Side-chain edits in a minibinder against a PIN domain-containing protein

The target was a PIN domain-containing protein from the Microgenomates group.

Target sequence: MTNLVIDTSILVKWLNKVGEEDLGLADDLLSRCMSREFEILVPELAKYECGNALLKGKKLDLVIGFKTLRLFYSLPIVFVTETEDLAVETFRIAKEWGMTYYDASFLALAQKYQAILVTQNVKHQKRPNEIEVLSVKEFGIRFYRPFVP

Starting minibinder: MARARARGLTKDDYIFLQMLFVKIVDADDPEELDGLLERFVRILARAVGLRDEEDDEFAVDLMRDLVEDWGVPPERGEEIVRALREALRRFR

A model of the two together, with the target as the first chain:
């Protein structure tokens, strides 16, 4: 089974409205993850980023916000607590490749679990060679289910 | 949730429909609302089948359960249900 690490920007699209094109691609990824085709892992940090994004969104109603958070926690996502080993590797990636600790945490997790990192925007920056990074569109192309005659 | 399980909706399908529901509640533009409800109907139809008026009433009752459970204001809930009935008619 292929493991995925999913960027917070994609997680937020599952819980909040965005442009129609982005909705279709992000929802397809969610559907495939709900069917257990892939296992989703994210740093525990993603909980806080999603909470903050929901707070900043159009969801001003307190009750709807609570329900949305509970719905988020019901998704089949493995939230990985940072260990000392993960922290050291995150720091190394951030220093060597010139990115924030937060961004590096997703890469460190992907490296540890040999997972594909799926993100909204694929950066052209160098990163560790063993980590595959795909946009949502590239993910759809890579894992397309072709007709087999 | 009880209604969804009785009709054979999986837990995962129901979660996915609730994800769409969050966006439906937040939709300000009628065209956006209609598009989201068309997706809601297609997913529901794929999951349990929507072939006749009895099935349409199941979809409406499910939406009413969501509206009530999530505390959506009655006026907004009525707007959503009306748009859902239109989406169901177009689906048939």
């Amino acid at each position: 089974m292929t493991n995925l690490v999913i960027d917070t920007s994609i997680l937020v699209k599952w819980l909040n409205k965005v442009g129609e094109e982005d909705l279709g691609l992000a929802d397809d990824l969610l559907s495939r993850c709900m069917s257990r085709e892939f296992e989703i892992l994210v740093p525990e940090l993603a909980k806080y980023e999603c909470g903050n994004a929901l707070l900043k969104g159009k969801k001003l109603d307190l009750v709807i916000g609570f329900k949305t958070l509970r719905l988020f926690y019901s998704l089949p996502i493995v939230f990985v607590t940072e260990t000392e080993d993960l922290a050291v590797e995150t720091f190394r990636i951030a220093k060597e490749w010139g990115m924030t600790y937060y961004d590096a945490s997703f890469l460190a997790l992907a490296q540890k679990y040999q997972a594909i990192l799926v993100t909204q925007n694929v950066k052209h920056q160098k990163r560790p060679n063993e980590i595959e990074v795909l946009s949502v569109k590239e993910f759809g192309i890579r894992f397309y289910r072709p007709f087999v005659p | 949730m009880a209604r969804a399980r009785a009709r054979g909706l999986t837990k995962d399908d129901y979660i996915f429909l609730q994800m769409l529901f969050v966006k439906i509640v937040d939709a300000d533009d009628p065209e956006e609302l209609d598009g989201l409800l068309e997706r809601f109907v297609r997913i529901l139809a794929r999951a349990v089948g929507l072939r006749d008026e009895e099935d349409d009433e199941f979809a409406v009752d499910l939406m009413r359960d969501l509206v009530e459970d999530w505390g959506v204001p009655p006026e907004r809930g009525e707007e959503i249900v009306r748009a859902l009935r239109e989406a169901l008619r177009r689906f048939r």

All structures and effects were computed, and none came from experiment.

Mutant 1. After D28S, predicted binding was about the same as for the parent, meaning the best design so far. Binder Asp28, in a loop, had formed a salt bridge with target Lys17, whereas serine made no lasting contact. A new bridge from binder Asp26 to target Lys58 may have compensated. The starting design remained the parent.

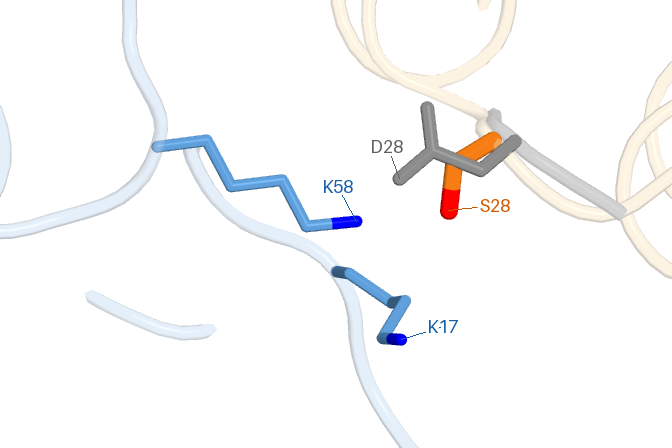
D28S near target Lys17 and Lys58, with the old side chain gray, the new one orange and target residues blue. Only one of the repeated predictions is pictured each time, with dashes for its possible hydrogen bonds; the description keeps to bonds found in a majority of the models.

Mutant 2. With I15E+M19P, predicted affinity fell far below the parent's. In binder helix 2, Ile15 had rested against target Met34, and Met19 against target Trp14, Leu15, Leu30, Leu71 and Leu75. No reliable binding arrangement emerged. Proline may have disrupted the helix, and glutamate may have suited a nonpolar contact poorly, but the effects were not separated.

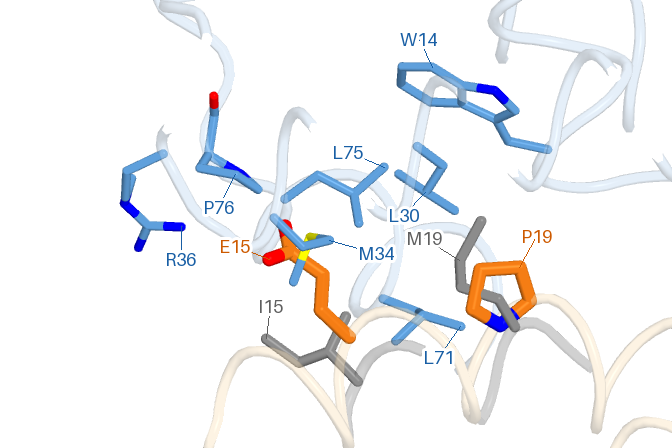
M19P and I15E laid onto the parent's pose, near target Trp14, Leu30, Met34 and Leu71.

Mutant 3. The model suggested that F16Y+K23F hindered recognition of the target. In binder helix 2, Phe16 had contacted target Asp27, Leu30 and Ser31. Binder Lys23 had hydrogen-bonded to the target's Lys13 backbone, leaned on its Trp14 and paired with its Asp27. The mutant could not be placed with confidence, though losing lysine's polar bonds was a plausible cause of the decline.

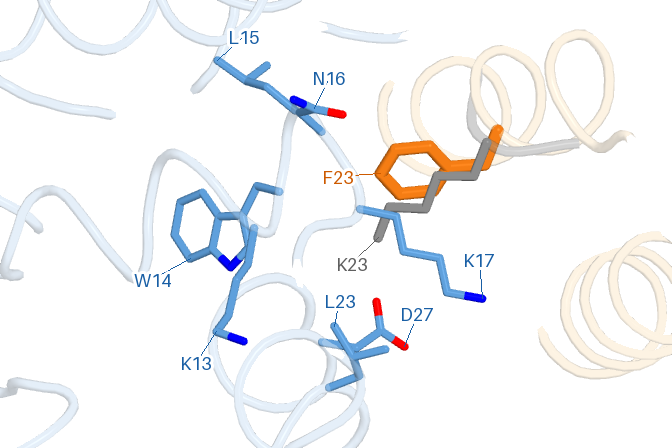
K23F near target Lys13, Trp14 and Asp27.

Mutant 4. Taken alone, K23E was predicted to bind far less tightly than the parent. No dependable complex was obtained. The edit put a negative charge where lysine had paired with target Asp27, probably turning attraction into repulsion.

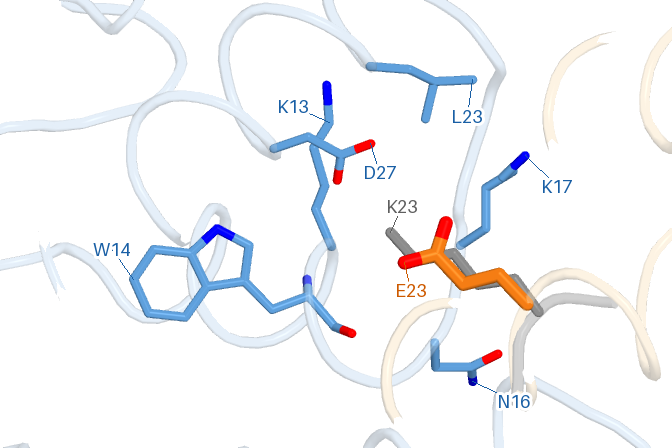
K23E beside target Lys13, Trp14 and Asp27.

Mutant 5. The verdict on M19A+V25L was improved predicted binding, and it became the parent. Binder Ala19 only grazed target Trp14, Leu15 and Leu71, while binder Leu25, also in helix 2, brushed target Ile64 as valine had. Binder Asp26 gained the bridge to target Lys58 seen in mutant 1. A smaller residue 19 may have let the helix settle better, but neither edit was tested alone.

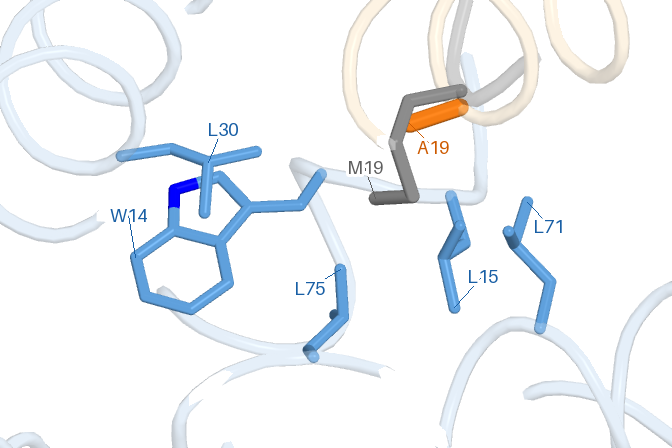
M19A among target Trp14, Leu15, Leu30, Leu71 and Leu75.

Mutant 6. Modelled binding after W70H was greatly reduced. Trp70, in binder helix 4, had lain against target Ile64, Lys67, Thr68 and Leu71. The mutant's placement was uncertain, but the smaller, more polar histidine probably could not cover that surface as tryptophan had.

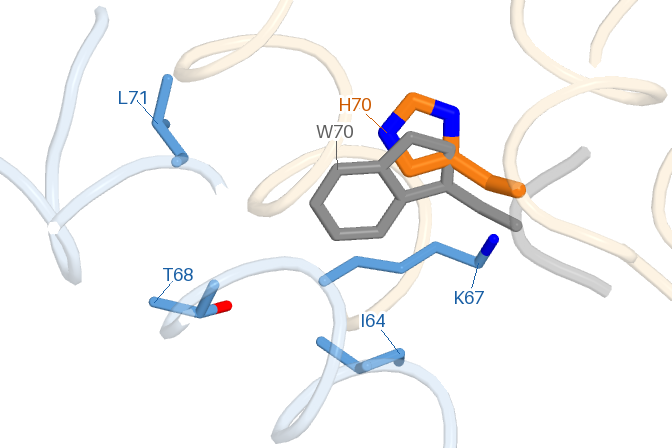
W70H near target Ile64, Lys67, Thr68 and Leu71.

Mutant 7. With D12E+V22N, computed affinity decreased relative to the parent. In binder helix 2, Glu12 kept aspartate's contact with target Met34 but lost the salt bridge to target Arg36. Binder residue 22 exchanged nonpolar contact with target Leu15 for a hydrogen bond to target Thr68. The new bond apparently did not repay the losses.

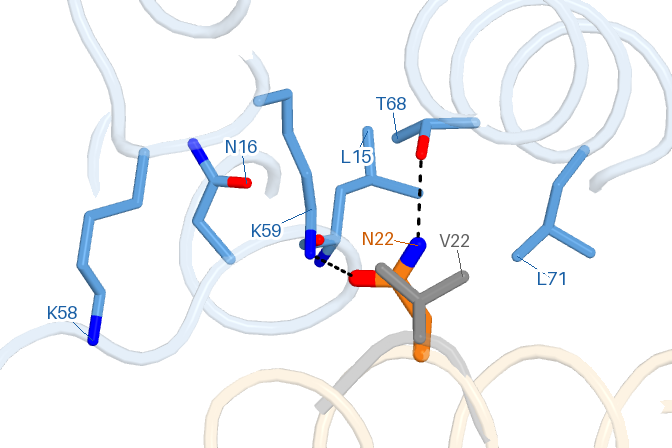
V22N near target Leu15, Thr68 and Leu71.

Mutant 8. The model suggested that F16K+V22E severely hindered recognition. It gave no trustworthy bound structure. Binder Phe16 and Val22 had covered target Leu30 and Leu15 respectively, and burying charges against these leucines would probably be costly, since charged groups must shed their surrounding water.

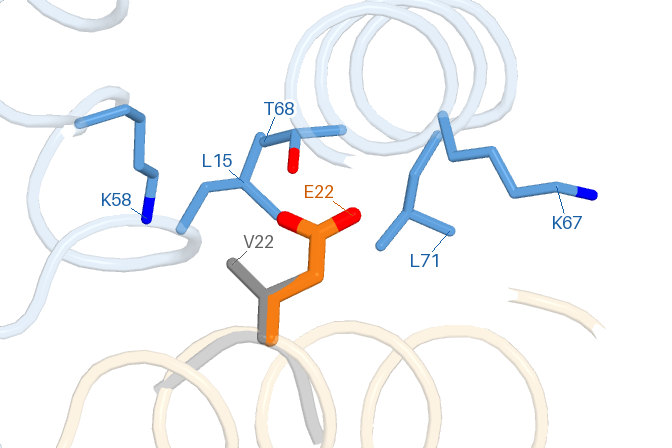
V22E laid onto the parent's pose, near target Leu15, Lys58 and Thr68.

Mutant 9. The I15K+D26Y mutant was expected to bind about as tightly as the parent and was not kept. Binder Lys15 retained isoleucine's contact with target Met34, reached target Leu71 and Ser74, and hydrogen-bonded to the latter's backbone. Binder Tyr26 lost the bridge to target Lys58 but lay against target Asn16, Lys17 and Leu60, while binder Lys23 reached target Val18. Gains and losses may have cancelled.

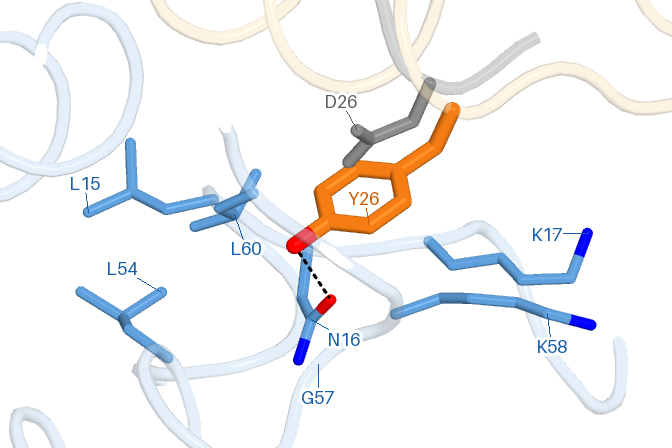
D26Y near target Asn16, Lys17, Lys58 and Leu60.

Mutant 10. The result for A19R+L25I was poorer predicted binding. Where contacts had been faint, binder Arg19 pressed on target Trp14 and Leu30 and paired with target Asp27, while binder Ile25 met target Ile64. However, binder Lys23 and Asp12 lost their bridges to target Asp27 and Arg36 respectively. Arginine may have competed with lysine for the same partner.

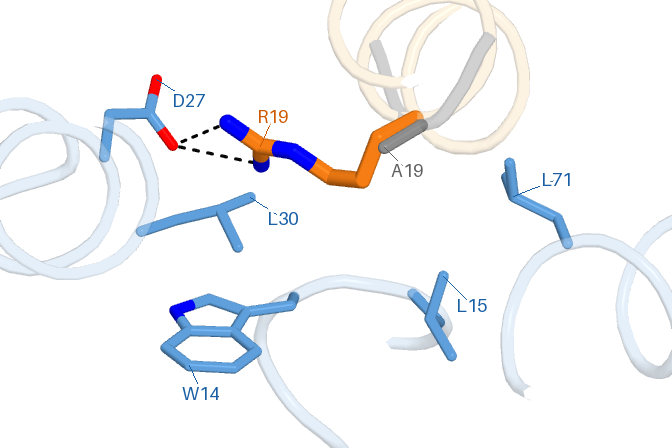
A19R near target Trp14, Asp27 and Leu30.

Mutant 11. Predicted binding after I15F+L25D dropped sharply. Binder Ile15 had touched target Met34, and binder Leu25 had skimmed target Ile64. Either a bulky ring or a charge beside these nonpolar residues could have been responsible, but no reliable structure was available to decide.

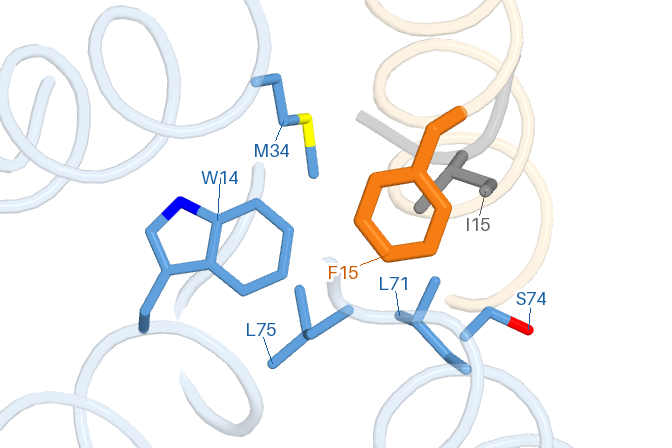
I15F near target Met34, Leu71 and Ser74.

Mutant 12. With K23Y, modelled affinity decreased relative to the parent. Tyrosine kept the hydrogen bond to the target's Lys13 backbone and contacted its Lys13, Trp14 and Leu23, while binder Asp26 gained a backbone hydrogen bond with target Lys17. The salt bridge to target Asp27 was gone, suggesting, with mutants 3 and 4, that positive charge mattered here.

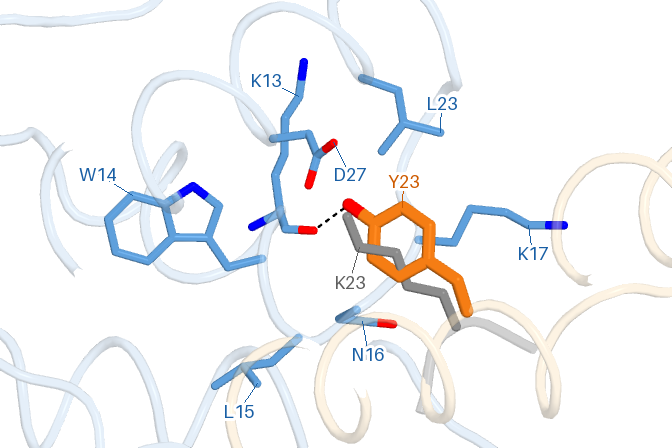
K23Y near target Lys13, Trp14, Leu23 and Asp27.

Mutant 13. The model indicated that I15E+D69Y strongly impaired recognition. The binding geometry was unresolved. Asp69, in binder helix 4, had held target Lys67 through a backbone hydrogen bond and a salt bridge, and tyrosine could not supply the latter. I15E had also featured in mutant 2, casting suspicion on an acid near target Met34 without isolating its effect.

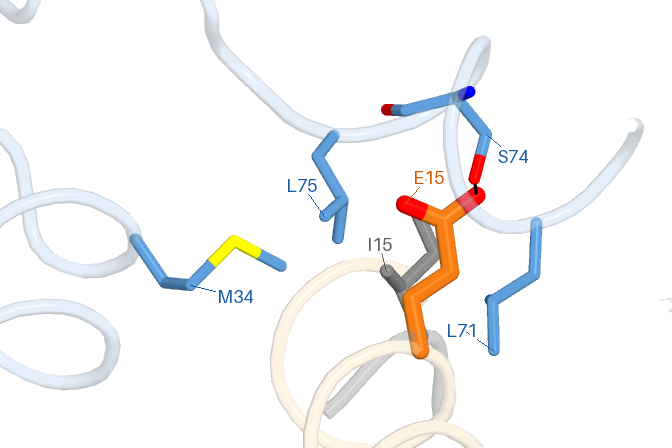
I15E near target Met34, Leu71, Ser74 and Leu75.

Mutant 14. The F16Y+R39F mutant was predicted to bind less tightly than the parent. Binder Tyr16 stayed on target Leu30 and Ser31 but left target Asp27. Arg39, in binder helix 3, had formed salt bridges with target Asp27 and Asp28, whereas phenylalanine scarcely reached the former. A nonpolar ring probably suited this acidic patch poorly, although F16Y may have contributed.

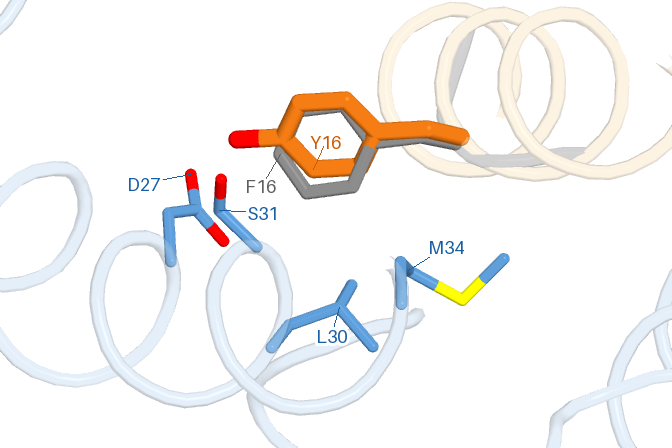
F16Y near target Asp27, Leu30, Ser31 and Met34.

Mutant 15. The verdict on I43Q was improved predicted binding, and it became the parent. Neither isoleucine nor glutamine at this site in binder helix 3 made a persistent target contact. Binder Lys23 newly touched target Leu15, but the contacts did not clearly explain the gain.

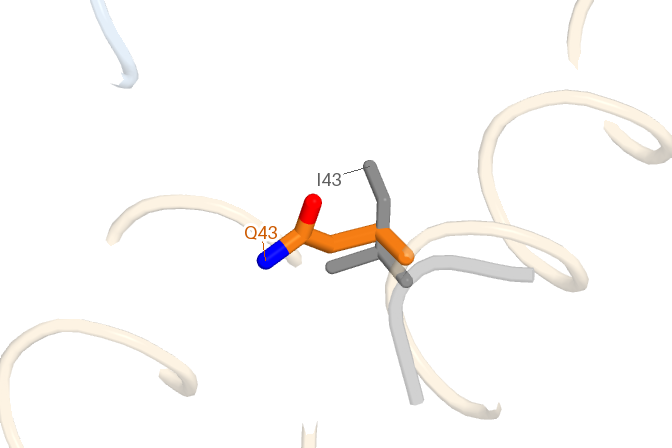
I43Q, with no target residue close enough to be drawn.

Mutant 16. Computed binding after R39N+V48Y improved, and both edits were kept. Binder Arg39 had contacted target Gly24 and bridged target Asp27 and Asp28, whereas asparagine simply hydrogen-bonded to target Asp27. Residue 48, in binder helix 3, had no stable target contact before or after. Binder Phe16 traded target Asp27 for Met34, binder Leu20 met target Asp27, and binder Lys23 gained a hydrogen bond to the target's Trp14 backbone. The interface seemed to have resettled, though neither edit could be credited alone.

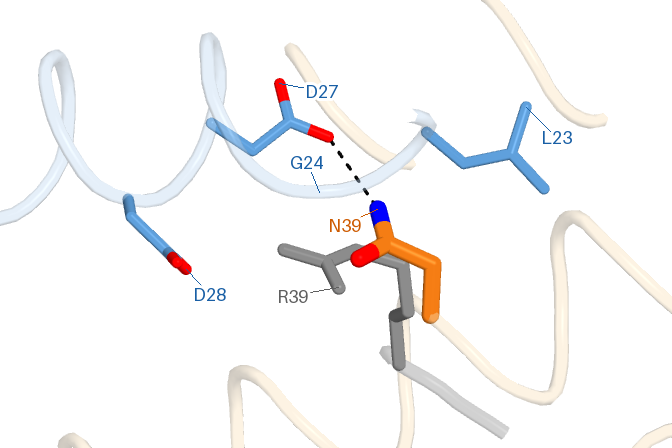
R39N near target Gly24, Asp27 and Asp28.

The best design was mutant 16, which carried M19A+V25L+R39N+I43Q+V48Y and was predicted to bind far better than the start, with a confidently modelled interface.

Final minibinder: MARARARGLTKDDYIFLQALFVKILDADDPEELDGLLENFVRQLARAYGLRDEEDDEFAVDLMRDLVEDWGVPPERGEEIVRALREALRRFR

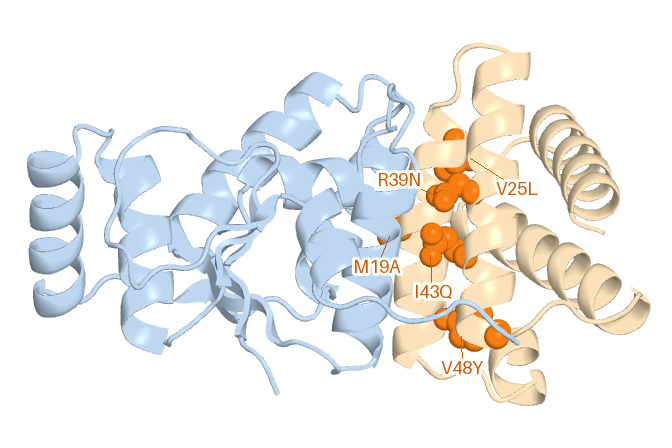
The final complex, with the target pale blue, the binder pale orange and side chains that differ from the start as orange spheres.

Overall, the predictions favored a binder with positively charged Lys23 beside target Asp27 and the large aromatic Trp70 across target Ile64, Lys67, Thr68 and Leu71. Single edits supported both choices. Paired edits pointed less directly to nonpolar Phe16 and Val22, a small Ala19, Leu25, and Asp12 on the binder, the last pairing with target Arg36. Neutral polar residues at binder positions 39 and 43 suited the final interface, where they hydrogen-bonded to target Asp27 and Asp28 respectively.

The predictions disfavored replacing binder Lys23 or shrinking Trp70. They also went against combinations carrying proline or arginine at binder position 19, tyrosine or lysine at 16, or acids at 15, 22 or 25. Added contacts brought no predicted benefit when they cost binder Lys23 its salt bridge.